The starting design was a 94-residue helical minibinder, modelled against a DUF5615 domain-containing protein from Bacteroidota.

Target: MKILANENFPKASIQWLRERHVDIISVGEHYSGSKDEEVMNLAIQENRTILTFDRDYGELIFKKGYKPLAGVVYFRWNSFTPEAPGQFIHELLTNADVQLTGNFSVIDENFIIRQRKI

Starting design: SRVERLLRKFASNIRLVGQNPKDPKKLDKYLKKLEKLVKKLAKEKKFSSQEIIALAMSLYRIDAILDSGKLEKKFAKKLKKVRAKGQKIDKRIR

Modelled complex:
């Protein structure tokens, strides 16, 4: 699984995932200041799952018709440790029954996943 | 599902403990709820993959709260007991 972490994705989570050999590119490390559309296009081009805290990605998919078929994970979290998003993704990857590909996945503050097909 | 409802309440009360580490009235309330919730969760035999993840994430948050050092010793001890029971469930359901 190949991941593209949006700019505000915590560095501690990126480190947590890389230590566990997850292929992850960080917008904040290499593409700082990129618009959401640019991040979306990169993810589509490279077939990467997007990780984001930004609600605008839903509009790009469902109103503007973008097709990030590797999937998008949107964390609706207000308060969390910097490691928590990385811990969540690692747990998700080790539980293969949850499929990110083809889905817009919304994660609430109680760690409940709701999915809508892209 | 019933397990999902229990896990929502479990996660919610853990978050409330973390948000109120110096409020004994609230801590008594939330920790009592957590003790009851973890006992109910222990009775459940099957967890979906999403529910396994949710439990694991709640246990990570308990660790972070305890590691912060903000809880008075008596409340930290109660939360550690909740963690121990949750860890036993986690090992069983994986």

The binder sat on the target mainly through its first and third helices. From the third, I53 and M57 lay against a partly hydrophobic patch around the target's helical F88 and strand residue F111, while Y60 and the loop residue R94 engaged the target's E91. From the first, E4, R8, A11 and R15 met the target's loop and strand between D108 and R114. All structures and changes in binding described here come from computation, and none was measured. Each design was compared with the best one so far, the incumbent.

M57->V, in the binder's third helix, was predicted to be very harmful. Methionine had stretched across the target's A84, Q87, F88 and F111, whereas valine reached only the phenylalanines. The short, branched side chain probably left part of this surface uncovered.

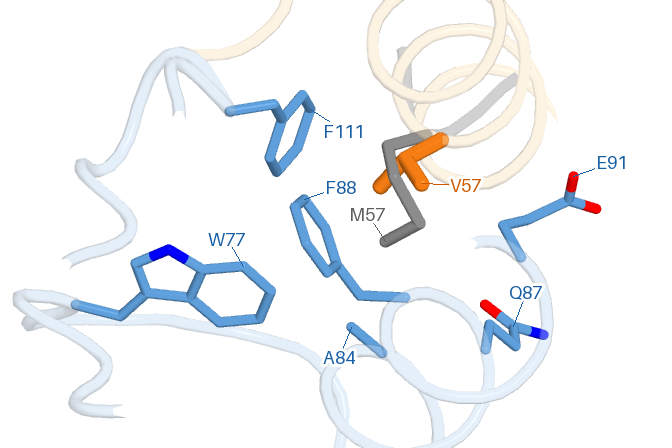
M57->V is shown near target A84, Q87, F88 and F111, with the old side chain gray, the new one orange and target residues blue. In every panel, a dashed line is a polar contact in that particular model; only those that persist from model to model count as bonds in the text.

Q50->L, earlier in the same helix, ranked lower than the incumbent. Leucine kept glutamine's contact with the target's I113 and added V98, and the binder's S49 gained a hydrogen bond to N95. However, the binder's I53 lost touch with N95, and its R15 lost a hydrogen bond to the backbone of target E109. The extra hydrophobic contact apparently did not pay for these shifts.

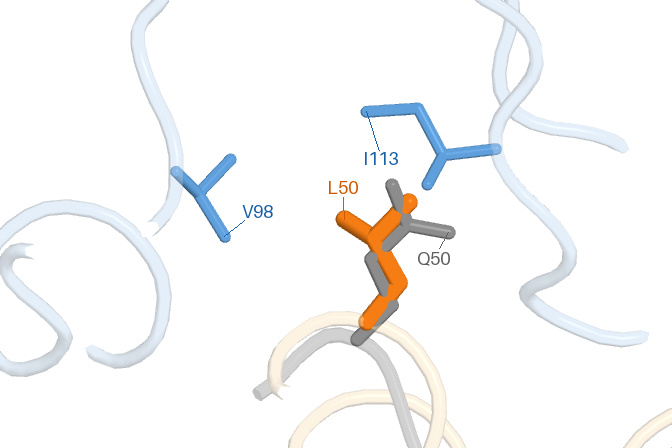
Q50->L is shown with target V98 and I113.

Y60->D was expected to hurt badly. The tyrosine had rested against the target's Q87 and E91 and hydrogen-bonded to the latter, but aspartate only grazed Q87. Besides giving up that packing, the mutation put a negative charge near a glutamate, which was probably unfavorable.

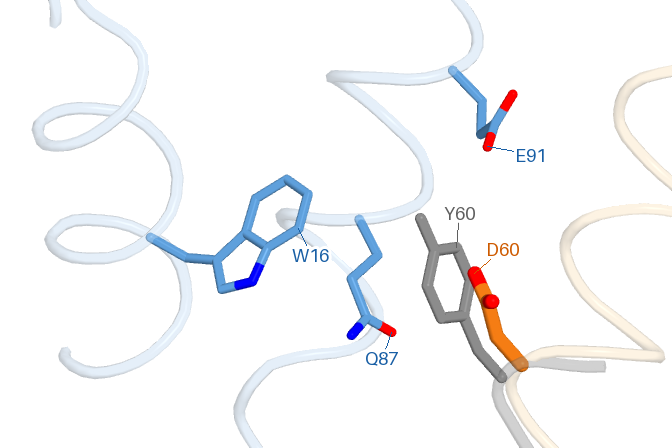
Y60->D is shown with target W16, Q87 and E91.

With I53->Y, the design ranked far lower. Isoleucine had nestled among the target's F88, E91, L92 and N95. The tyrosine design could not be placed with confidence, so it offered no contacts to interpret, though a large ring may simply not fit there.

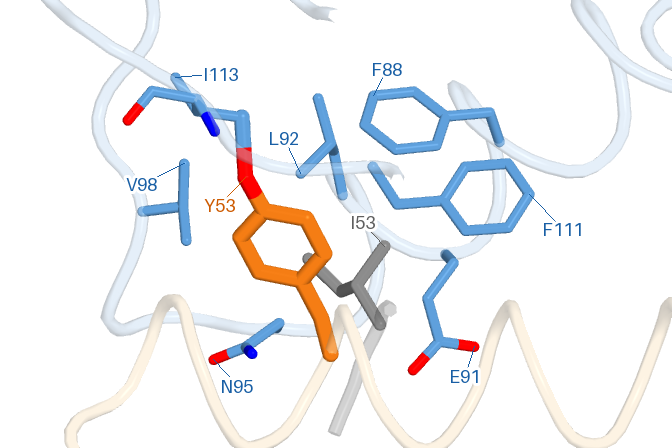
I53->Y is shown with target F88, E91, L92 and N95.

S58->W was predicted to be harmless, but no improvement. Serine in this third-helix position had hardly reached the target's F111. Tryptophan lay against it, and the binder's Y60 picked up target W16. Meanwhile, the first helix lost packing from E4 to target I112 and from A11 to target N110 and F111, so gains and losses may have cancelled.

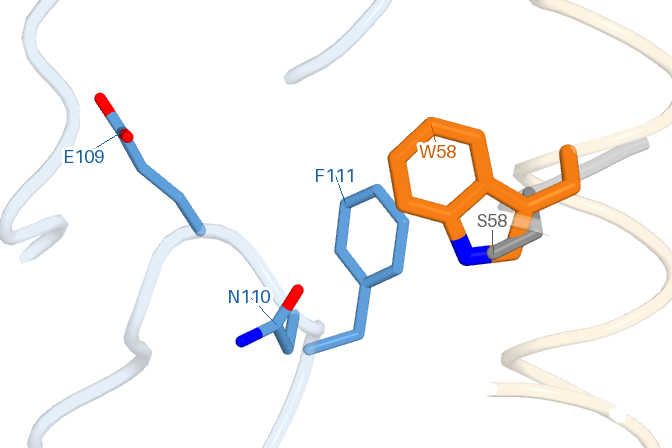
S58->W is shown with target E109, N110 and F111.

M57->L proved far inferior by the score. Leucine retained the target's Q87, F88 and F111 and added E91, but like valine it missed A84. The binder's R15 also lost its bond to the E109 backbone. Similar size and hydrophobicity were not enough, which suggested that methionine's slender, flexible shape mattered.

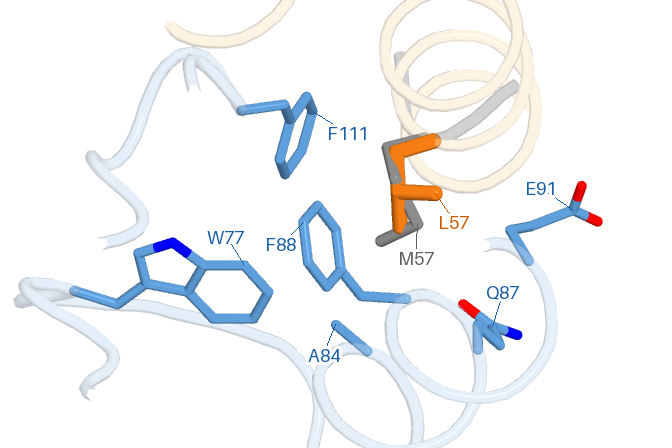
M57->L is shown with target A84, Q87, F88, E91 and F111.

Y60->F ranked about level with the incumbent. Without the hydroxyl, the hydrogen bond to the target's E91 disappeared, yet the ring still covered Q87 and E91. In the first helix, S12 gained a backbone hydrogen bond to target N110 while R15 lost its bond to the E109 backbone. Set beside aspartate, this implied that packing at position 60 mattered more than the hydroxyl.

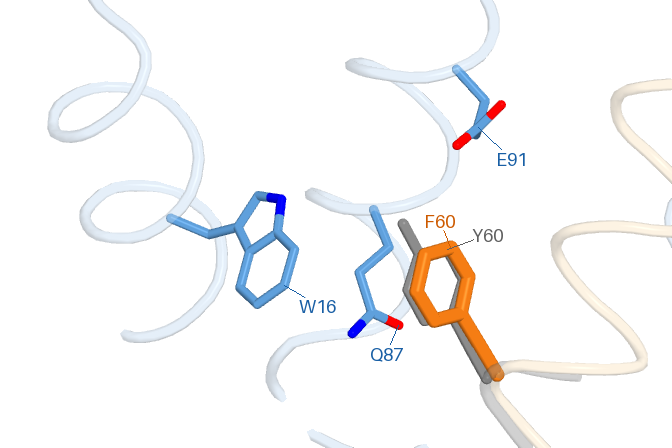
Y60->F is shown with target W16, Q87 and E91.

R61->A, in the third helix, was predicted to be helpful. Arginine had hydrogen-bonded to the backbone of the target's S79, and alanine made no lasting contact at all, so the contacts did not explain the gain. Possibly that bond was worth less than the cost of immobilizing and desolvating a long, charged side chain. This design became the incumbent, and R61->A was carried forward.

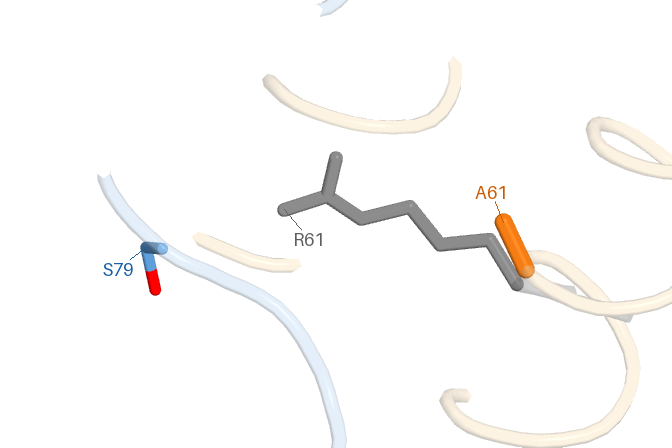
R61->A is shown with target S79.

A54->S ranked lower than the new incumbent. The alanine, also in the third helix, had sat against the target's F111, which serine only brushed, and the binder's R15 stopped packing against target E109. A polar hydroxyl was probably a poorer neighbor for the aromatic ring than a plain methyl group.

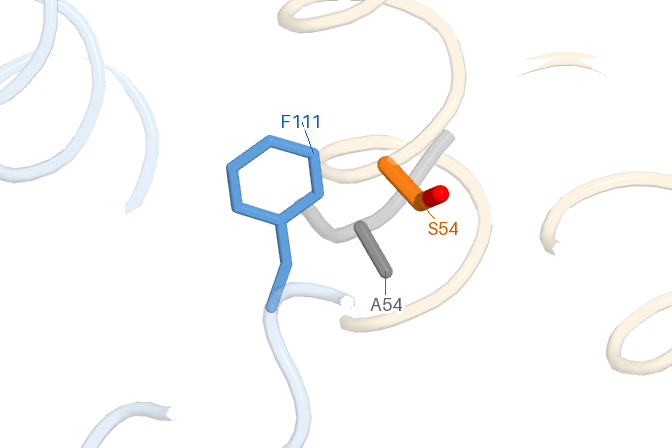
A54->S is shown with target F111.

M57->I was expected to hurt considerably. Isoleucine touched the same target residues as leucine had and again fell short of A84. The binder's S49 gained a hydrogen bond to target N95, but Y60 lost its bond to E91. Branching close to the backbone seemed a poor substitute for methionine's reach.

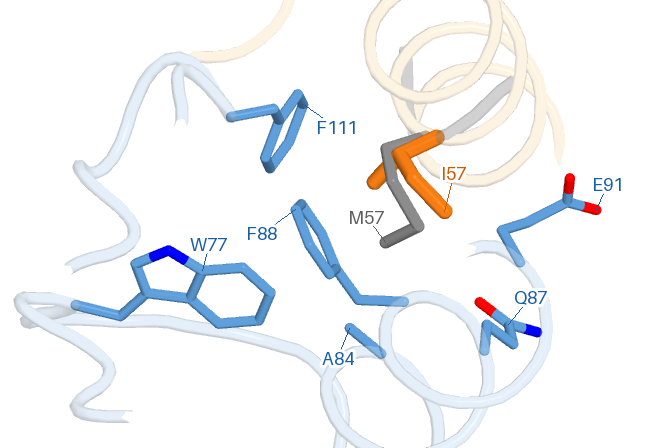
M57->I is shown with target A84, Q87, F88, E91 and F111.

R8->S, in the first helix, was superior by the score. Arginine had formed a salt bridge with the target's D108 and leaned on N110, but it also lay close to the positive charge of target R114. Serine gave up the salt bridge, hydrogen-bonded to N110 and settled against I112. Relief of repulsion, together with these short-range contacts, plausibly outweighed the lost ion pair. The incumbent now carried R61->A+R8->S, and subsequent designs were built on it.

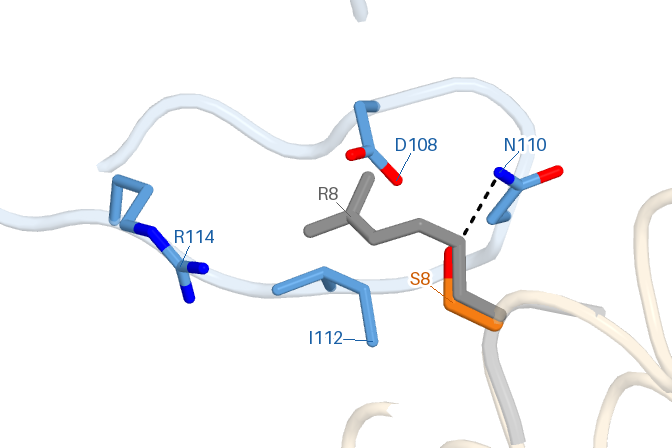
R8->S is shown with target D108, N110, I112 and R114.

A54->E was predicted to be strongly harmful. Glutamate still touched the target's F111, and the binder's Q50 and Y60 gained contacts with the F111 backbone and W16, respectively. The first helix fared worse, as E4 lost both target I112 and its salt bridge with R114, and S8 lost its bond to N110. A larger, charged residue may have pushed the binder out of position. As with serine, polarity seemed unwelcome here.

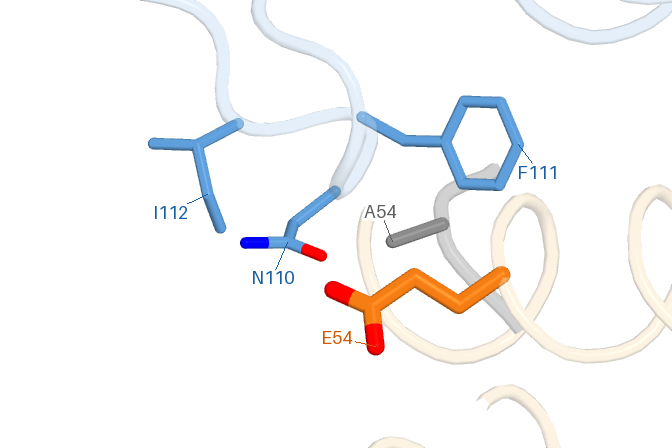
A54->E is shown with target N110, F111 and I112.

M57->I, tried again on this incumbent, ranked lower, though by less than before. Once more, isoleucine traded the target's A84 for E91 and the binder's Y60 lost its hydrogen bond, this time gaining contact with target W16. The preference for methionine thus held in both backgrounds.

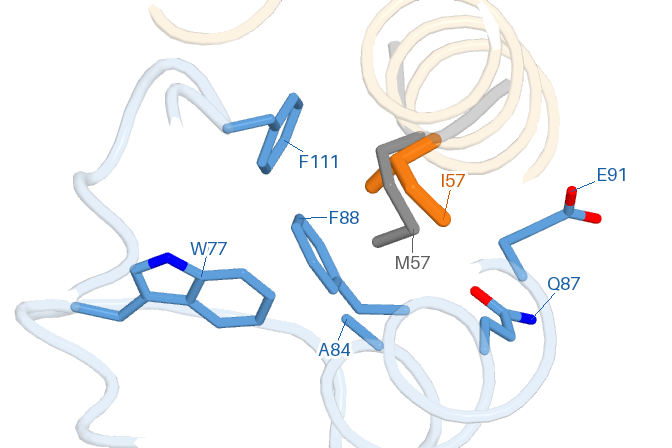
M57->I is shown on the updated binder with target A84, Q87, F88, E91 and F111.

Y60->R was expected neither to help nor to hurt. Arginine kept the packing against the target's Q87 and replaced tyrosine's hydrogen bond and packing at E91 with a salt bridge. A long, positive side chain could apparently stand in for the ring, where a short, negative one could not. The incumbent kept its tyrosine.

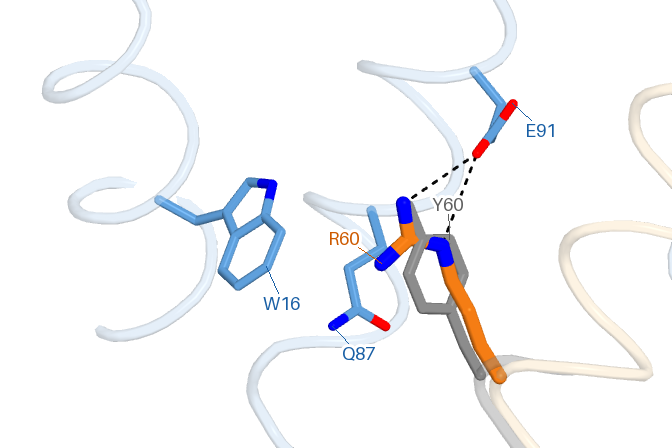
Y60->R is shown with target W16, Q87 and E91.

For S12->K, in the first helix, the prediction was essentially no change. Serine and lysine alike only skimmed the target's N110, and nothing shifted elsewhere. The position probably lay too far toward the edge of the interface for added length or charge to count, and the mutation was not kept.

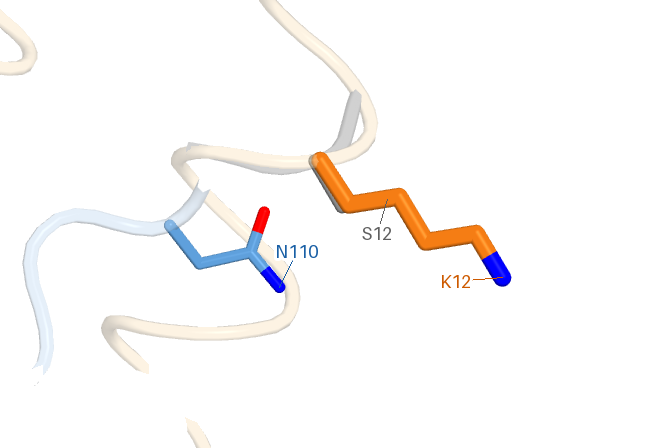
S12->K is shown with target N110.

I53->Q ranked far below the incumbent. Glutamine still lay against the target's F88, E91 and L92 and even hydrogen-bonded to the F88 backbone, although it lost N95. The binder's S49 also gained packing against target D97. Burying an amide beside phenylalanine and leucine probably cost more in desolvation than the new bond returned.

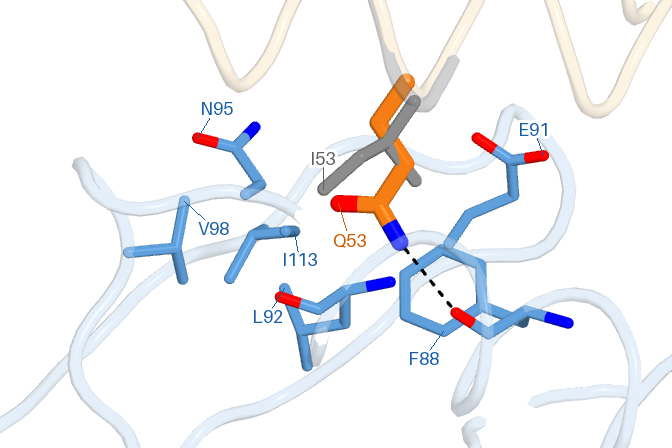
I53->Q is shown with target F88, E91, L92 and N95.

The best design overall was therefore R61->A+R8->S, which ranked higher than the start and had a confidently predicted interface.

Final design: SRVERLLSKFASNIRLVGQNPKDPKKLDKYLKKLEKLVKKLAKEKKFSSQEIIALAMSLYAIDAILDSGKLEKKFAKKLKKVRAKGQKIDKRIR

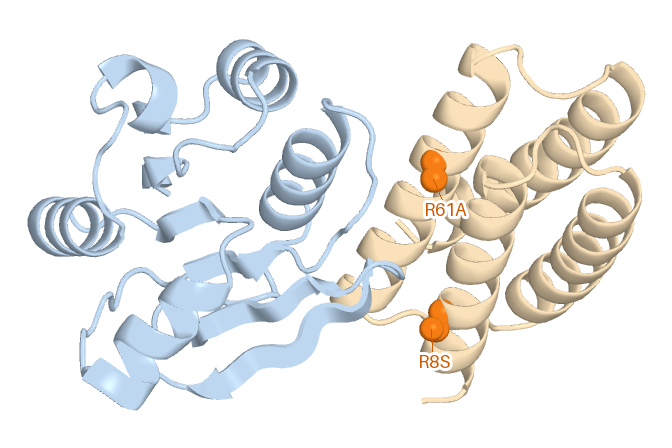
The whole final complex is shown with the target pale blue, the binder pale orange and the side chains changed by R61->A+R8->S as orange spheres.

Against this target, the predictions favored a closely fitted hydrophobic core on the binder's third helix. That meant isoleucine at 53 against target F88 and L92, alanine at 54 against F111, and methionine at 57 spanning from A84 to F111. They disfavored tyrosine or glutamine at 53, polar or charged residues at 54, and branched replacements at 57. Position 60 needed a side chain long enough to lie along target Q87 and reach E91, with tyrosine, phenylalanine and arginine comparable and aspartate to be avoided.

Around that core, the predictions preferred glutamine to leucine at binder position 50, and small residues to arginine at 8 and 61, particularly avoiding a positive charge at 8 beside target R114. Positions 12 and 58 tolerated the larger residues tried without benefiting. The best design also retained salt bridges from binder E4, R15 and R94 to target R114, E109 and E91, respectively, though those binder positions were never varied. A new hydrogen bond or extra hydrophobic contact was no guarantee of better predicted binding when it put polar groups into the core or loosened the first helix's hold.